# Fitting a nanobody to a cysteine-rich EGF-like surface

## The site and the starting binder

The target is an EGF-like domain-containing protein from the nematode order Rhabditida, and the sequence may cover only one of its domains. EGF-like domains are small folds held together by disulfides, so they tend to offer a binder little broad, greasy surface. Here the hydrophobic residues, P43, I72, V74 and F80, are scattered among histidines, serine, threonine and the acidic E70. A binder has to cover the greasy spots without stranding the polar groups between them.

Target: MGQRSSNTCTPEWQRLCRLENKKCHVDDEDVPQCGSCIEDHHPINGTCQPVQNGGNCADPAKNNCDVNAECIDVHPGHHFCTCKVGYIGDGMRCDGR

The binder is a nanobody of 119 residues, numbered sequentially along the chain rather than by an antibody scheme. Its CDR2 faces the target's F80 and H78, and its CDR3 runs past I72 and P43 towards S36. Structures and binding outcomes alike are computed; nobody has measured any of them.

Starting binder: QVQLVESGGGLVQAGGSLRLSCTASGRTSSIAVMAWFRQAPGKEREFLATVQWRNGNTYYMDSVKGRFTISRDKGKNTVYLQMDSLKPEDTAVYYCTAITTYRGVDYYWGQGTQVTVSS

Predicted starting complex, target first:
Amino acid sequence: MGQRSSNTCTPEWQRLCRLENKKCHVDDEDVPQCGSCIEDHHPINGTCQPVQNGGNCADPAKNNCDVNAECIDVHPGHHFCTCKVGYIGDGMRCDGR
Amino acid sequence: QVQLVESGGGLVQAGGSLRLSCTASGRTSSIAVMAWFRQAPGKEREFLATVQWRNGNTYYMDSVKGRFTISRDKGKNTVYLQMDSLKPEDTAVYYCTAITTYRGVDYYWGQGTQVTVSS
């Protein structure tokens, strides 16, 4: 059985999340959720799409994010940069604190 | 994690206005961007607008530019969508999303709020 009282990212939960190209994870309350995109996928226009689908984050000429920033594709041709935890800045320049 | 609660939807006559709100709770310090999407019956989910949480910079799709305004109140962890000059084709379920950068990039979605614009 292996239900919610044990490892809650069961194969069935993993399959459900994969339908949206997402990883299953267990949150702080031991509840399974579909979270971040699977490998080689990035959020584009609200869905997890292969990094090859033309997102700015995957294009070195368009990705202007600092090395210490996360790049977020929100819509094809529109991205944001935000500093990783432990860094401060506007995302295009991120400095240690 | 992040929980999102949307409000402000309803029935309005064409040419009217509505203001949607979406309040975030939980691990809100990791929010980098908040955005609005909508989904009309039989259509794919449509991106509308974003606001960068830290600096307030906005971006709009051409279909809503000039009619819709996204804004945020960091103190209330709330994003707004002011919708003016509403048309029947704006009828849809409107979704708030929060994009976070804690241990990677994640999307959190609200349950949606119905907007119906009558002719």

## CDR2 edge and CDR3 stem

Trial 1 was Y59N. In the starting design, the binder's Y59, in CDR2, lay against the target's H78. Once Y59N was made, the binder was predicted to grip the target about as tightly as the parent did, so the parent stayed. N59 only skimmed H78 and F80, and the binder's M61 lost its contact with H75. The tyrosine's contact was probably worth little in this pose.

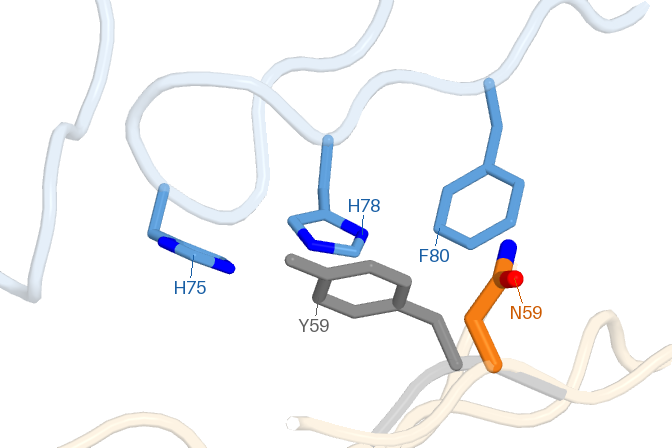
The Y59N mutation, with the old side chain in gray, the new one in orange and the target's H75, H78 and F80 in blue. Here and below, any dashes link polar atoms that lie close in one sampled model; only those that persist from model to model count as bonds in the text.

Trial 2 was T101E, in CDR3, where the parent's T101 sat against the target's E70 and T82. Per the model, binding after T101E moved neither up nor down, and the mutation was not carried forward. E101 kept both neighbors, added K84 and hydrogen-bonded to the backbone of V85. Attraction to K84 may have been offset by repulsion from E70, which carries the same negative charge.

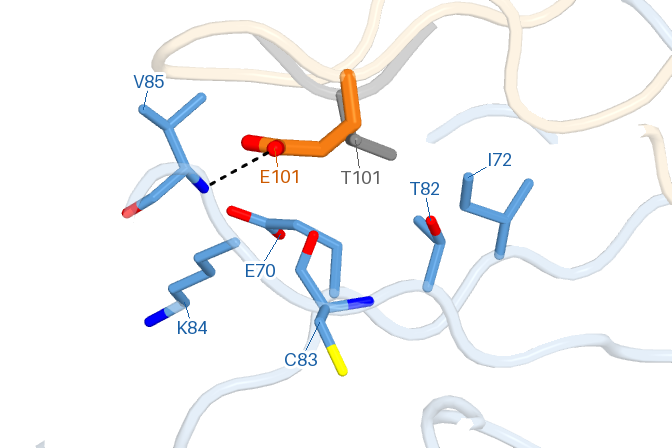
The T101E mutation beside the target's E70, I72, T82, C83, K84 and V85.

## The far end of CDR3

Trial 3 was Y107V. The parent's Y107 rested on the target's P43 and G46 and hydrogen-bonded to the backbone of D73. The binding call for Y107V was a large predicted gain, and the variant became the new parent. V107 still touched P43 and G46 but gave up the bond to D73. Elsewhere, the binder's Q52 and W109 gained hydrogen bonds to the backbones of C81 and G46, while V105 lost I72. A smaller hydrophobic side chain probably let the binder settle closer around P43.

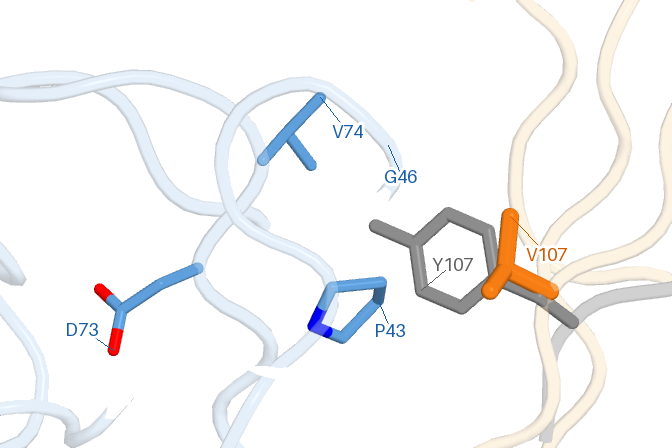
The Y107V mutation near the target's P43, G46, D73 and V74.

Trial 4 was G104D. G104, also in CDR3, has no side chain and only grazed the target's S36. G104D was predicted to be strongly detrimental to binding, relative to the parent, and was dropped. D104 did hydrogen-bond to S36, but the binder's own D106 lost its bond to that same serine. The new acid seems to have replaced a good contact rather than added one.

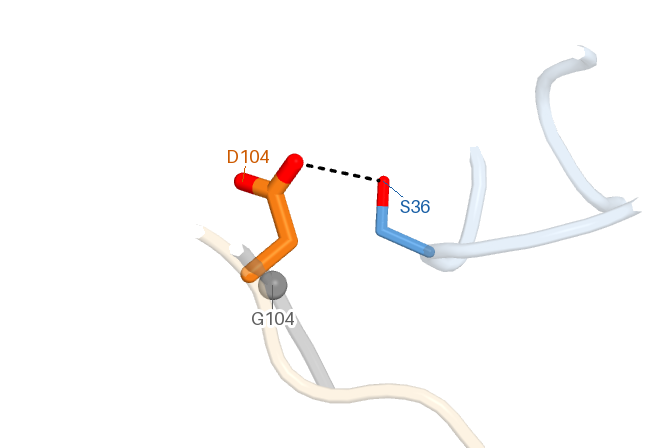
The G104D mutation at the target's S36.

## CDR2 over the histidines and F80

Trial 5 was Y59W, a return to the CDR2 position whose tyrosine met the target's H78. In the model's ranking, Y59W came out better than the parent and took its place. W59 reached both H75 and H78. The larger aromatic surface probably covers the two histidines more fully.

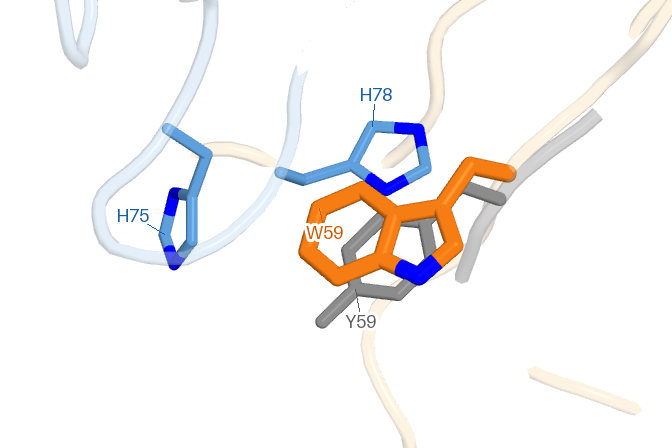
The Y59W mutation against the target's H75 and H78.

Trial 6 was Q52W. The parent's Q52, in the middle of CDR2, lay on the target's F80 and hydrogen-bonded to the backbone of C81. With Q52W, the binder was expected to bind far less tightly, and the parent stayed. The model could not settle on how this variant docks, so its contacts cannot be read. Tryptophan is probably too bulky for the space glutamine occupied.

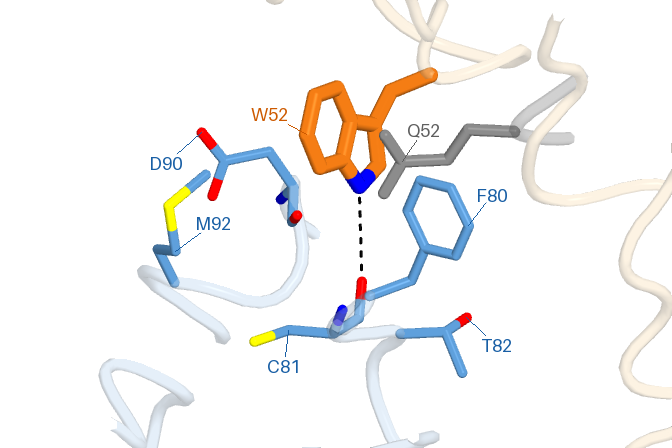
The Q52W mutation, drawn with the target's F80, C81, T82, D90 and M92.

## CDR3 beside P43 and S36

Trial 7 was V107W, at the position where the parent's valine touched the target's P43. Once V107W was made, the binder was predicted to grip the target much more loosely than the parent did, and the mutation was discarded. W107 touched P43, G46 and V74, yet the whole binder shifted: A32, F47 and T101 picked up contacts while V33, F37 and I99 lost some. The indole's bulk probably forced that shift, and the added contacts did not pay for it.

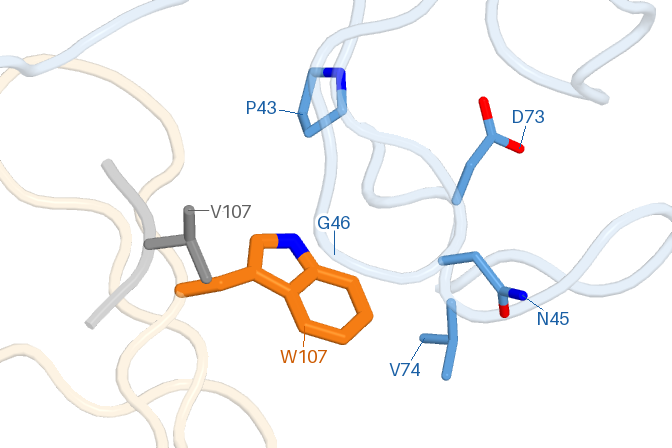
The V107W mutation near the target's P43, N45, G46, D73 and V74.

Trial 8 was D106E. The parent's D106 hydrogen-bonded to the target's S36 and sat against it. Per the model, binding after D106E moved upward, and this variant became the parent. E106 lay along G35 and S36 but no longer made the hydrogen bond; the binder's A32 gained T82 and V33 lost V74. The longer side chain keeps the charge and covers one more residue, though with a bond lost, the contacts only partly explain the gain.

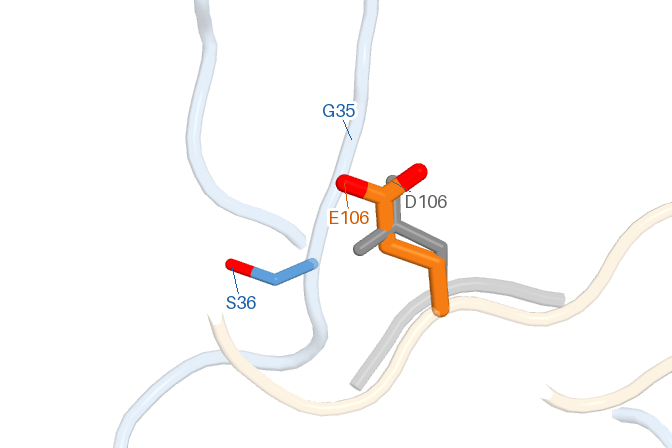
The D106E mutation at the target's G35 and S36.

## CDR2 center and CDR3 end

Trial 9 was Q52F. As before, the parent's Q52 covered the target's F80 and bonded to the backbone of C81. The binding call for Q52F was a large predicted loss, and the parent was kept. F52 touched H78 as well as F80, but the bond to C81 was gone. The binder's A32 and I99 moved onto F80 and T101 onto T82, while T50 lost F80 and F37 lost G46. Phenylalanine has no polar group to replace glutamine's hydrogen bond, which is a likely part of the cost.

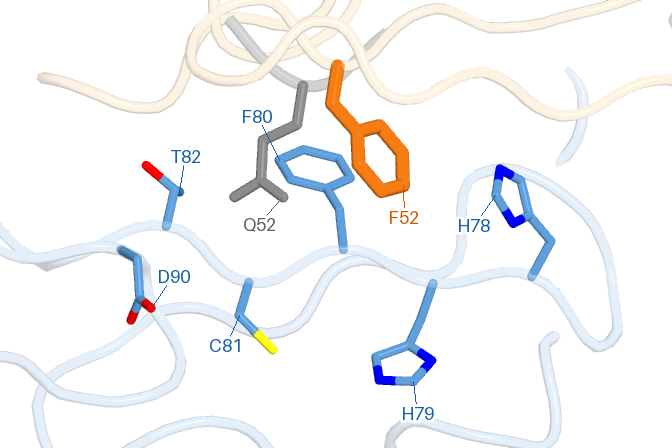
The Q52F mutation among the target's H78, H79, F80, C81, T82 and D90.

Trial 10 was V107P, again replacing the valine that met the target's P43. V107P was predicted to be strongly detrimental to binding, relative to the parent, and went no further. The model gave no dependable placement for the variant. Proline restricts the backbone, which may keep the loop from adopting the shape valine allows.

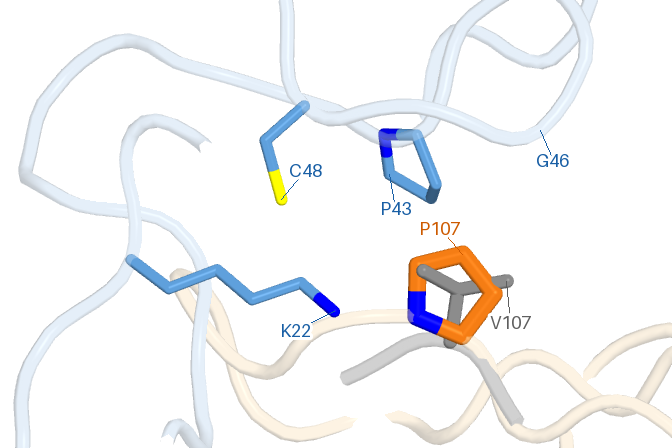
The V107P mutation, with the variant laid onto the earlier design's pose, near the target's K22, P43, G46 and C48.

## The middle of CDR3

Trial 11 was I99L. The parent's I99 touched the target's P43 and I72. In the model's ranking, I99L came out worse than the parent, which stayed in place. L99 met the same two residues; the binder's R103 gained H25 and F37 lost G46. Leucine branches at a different point from isoleucine, so a poorer fit is plausible, but the contacts do not show it directly.

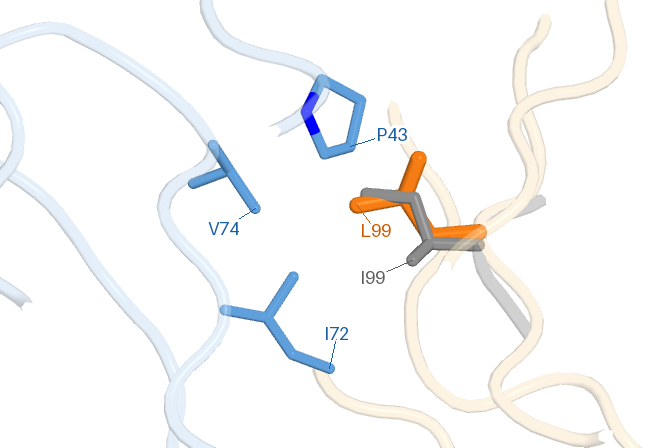
The I99L mutation beside the target's P43, I72 and V74.

Trial 12 was V105W. The parent's V105 touched the target's P43, and its backbone hydrogen-bonded to that of C37. With V105W, the binder was expected to bind far less tightly, and the parent was retained. No trustworthy docked arrangement emerged. Tryptophan is probably too large for this spot.

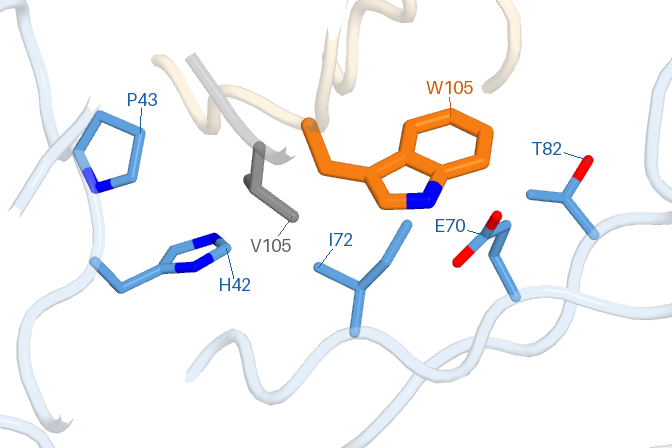
The V105W mutation, drawn with the target's H42, P43, E70, I72 and T82.

Trial 13 was T101V. The parent's T101 now lay against the target's I72. Once T101V was made, the binder was predicted to grip the target more loosely than the parent did, so the mutation was set aside. V101 touched E70 and T82 instead. The binder's V33 gained V74 and V105 gained E70, but I99 lost P43 and V105 lost its backbone bond to C37. That lost bond may be part of the cost.

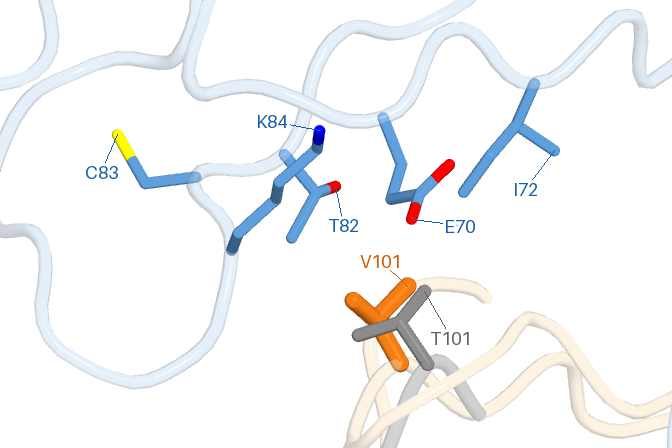
The T101V mutation near the target's E70, I72, T82, C83 and K84.

Trial 14 was I99Q, at the isoleucine touching the target's P43 and I72. Per the model, binding after I99Q moved sharply downward, and the parent stayed. The variant's docking was left unresolved. Putting a polar amide against two hydrophobic residues is a likely reason.

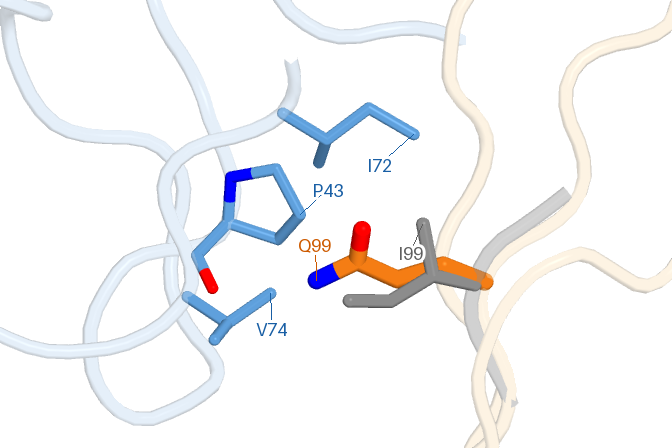
The I99Q mutation, with the variant laid onto the earlier design's pose, beside the target's P43, I72 and V74.

Trial 15 was I99F, replacing the same isoleucine. The binding call for I99F was a large predicted loss, and it was not carried forward. F99 kept I72 but exchanged P43 for G46 and V74. The binder's F47 and T50 gained V74 and V105 gained E70, while F37 lost G46 and V105 lost its backbone bond to C37. The bulkier ring probably disturbed the neighboring CDR3 contacts.

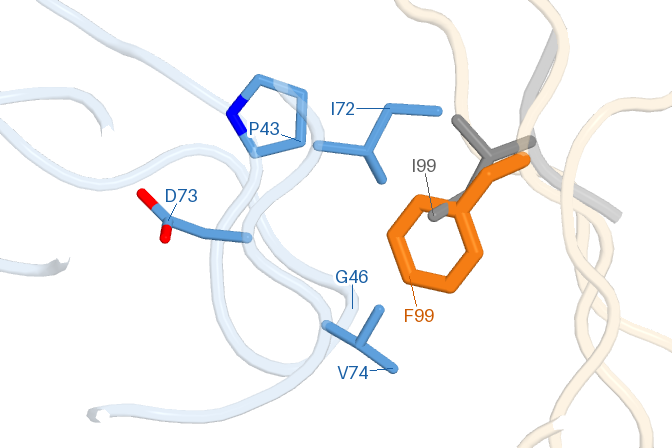
The I99F mutation among the target's P43, G46, I72, D73 and V74.

Trial 16 was V105L, at the valine that touched the target's P43 and held C37 through its backbone. V105L was predicted to be beneficial for binding, relative to the parent, and became the new parent. L105 kept the backbone bond and touched H42, P43, E70 and I72. The binder's V33 gained V74, and R103 gained H25 and a backbone hydrogen bond to S36, while A32 lost T82. One extra carbon probably lets the side chain fill more of the space between P43 and I72.

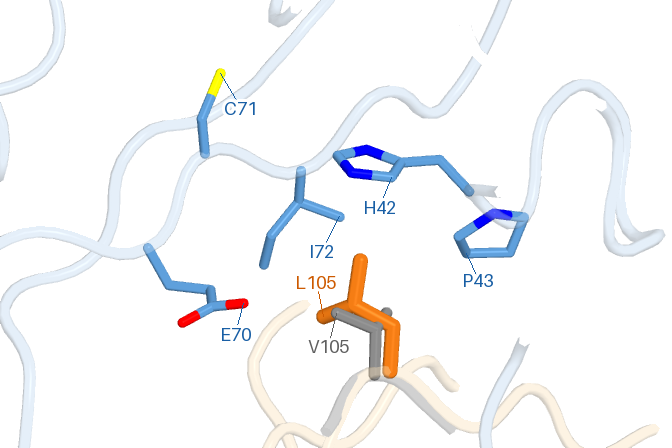
The V105L mutation against the target's H42, P43, E70, C71 and I72.

Trial 17 was T101N. The parent's T101 only brushed the target's E70, I72 and T82. In the model's ranking, T101N came out worse than the parent, which was kept. N101 lay on T82 and hydrogen-bonded to the backbone of C83. These contacts look favorable, so they do not explain the loss.

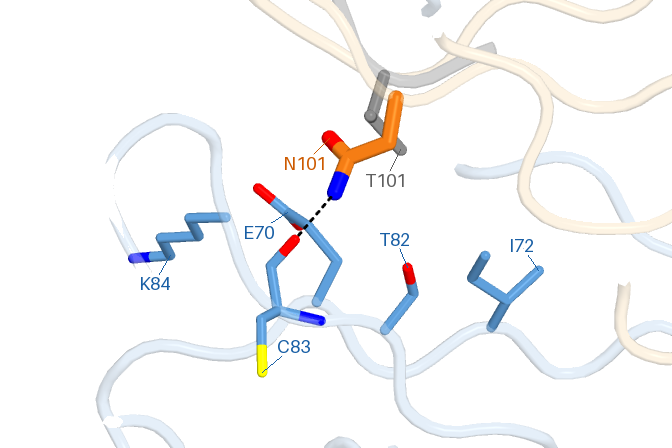
The T101N mutation near the target's E70, I72, T82, C83 and K84.

## The whole interface

The best design by prediction was the parent left after trial 17, which carries Y59W/V105L/D106E/V107V's predecessor change Y107V. Written plainly against the starting design, that is Y59W/V105L/D106E/Y107V, and its predicted binding is far better than the start's.

Final binder: QVQLVESGGGLVQAGGSLRLSCTASGRTSSIAVMAWFRQAPGKEREFLATVQWRNGNTWYMDSVKGRFTISRDKGKNTVYLQMDSLKPEDTAVYYCTAITTYRGLEVYWGQGTQVTVSS

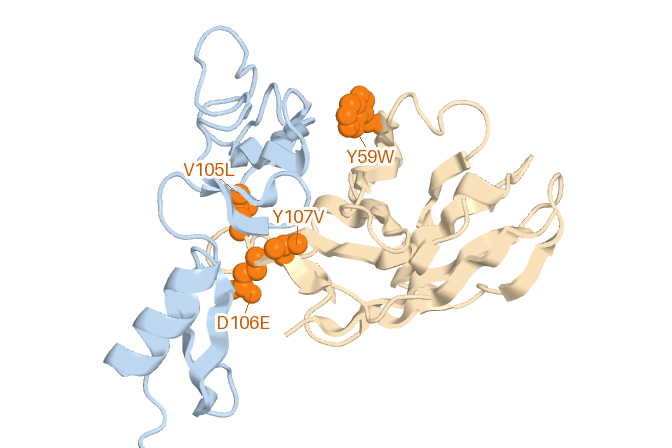
The whole final complex, with the target in pale blue, the binder in pale orange and the side chains that differ from the start as orange spheres.

## What this target wants from a binder

The predictions favor a CDR3 that places medium-sized hydrophobic side chains on the target's P43 and I72. At 99, isoleucine ranked above leucine, phenylalanine and glutamine. At 105, leucine ranked above valine, and tryptophan did badly. At 107, valine ranked above tyrosine, tryptophan and proline. Extra size helped only in small steps, and more contacts did not guarantee a better prediction.

In CDR2, position 52 favors glutamine, which can cover F80 and bond to the backbone of C81; both aromatics tried there lost heavily. Position 59 favors a broad aromatic over H75 and H78, with tryptophan ahead of tyrosine.

Near S36, the predictions favor glutamate over aspartate at 106 and glycine over aspartate at 104. At 101, threonine is the safest choice: glutamate only matched it, in the starting design, and valine and asparagine ranked lower in later parents, for reasons the contacts leave unclear.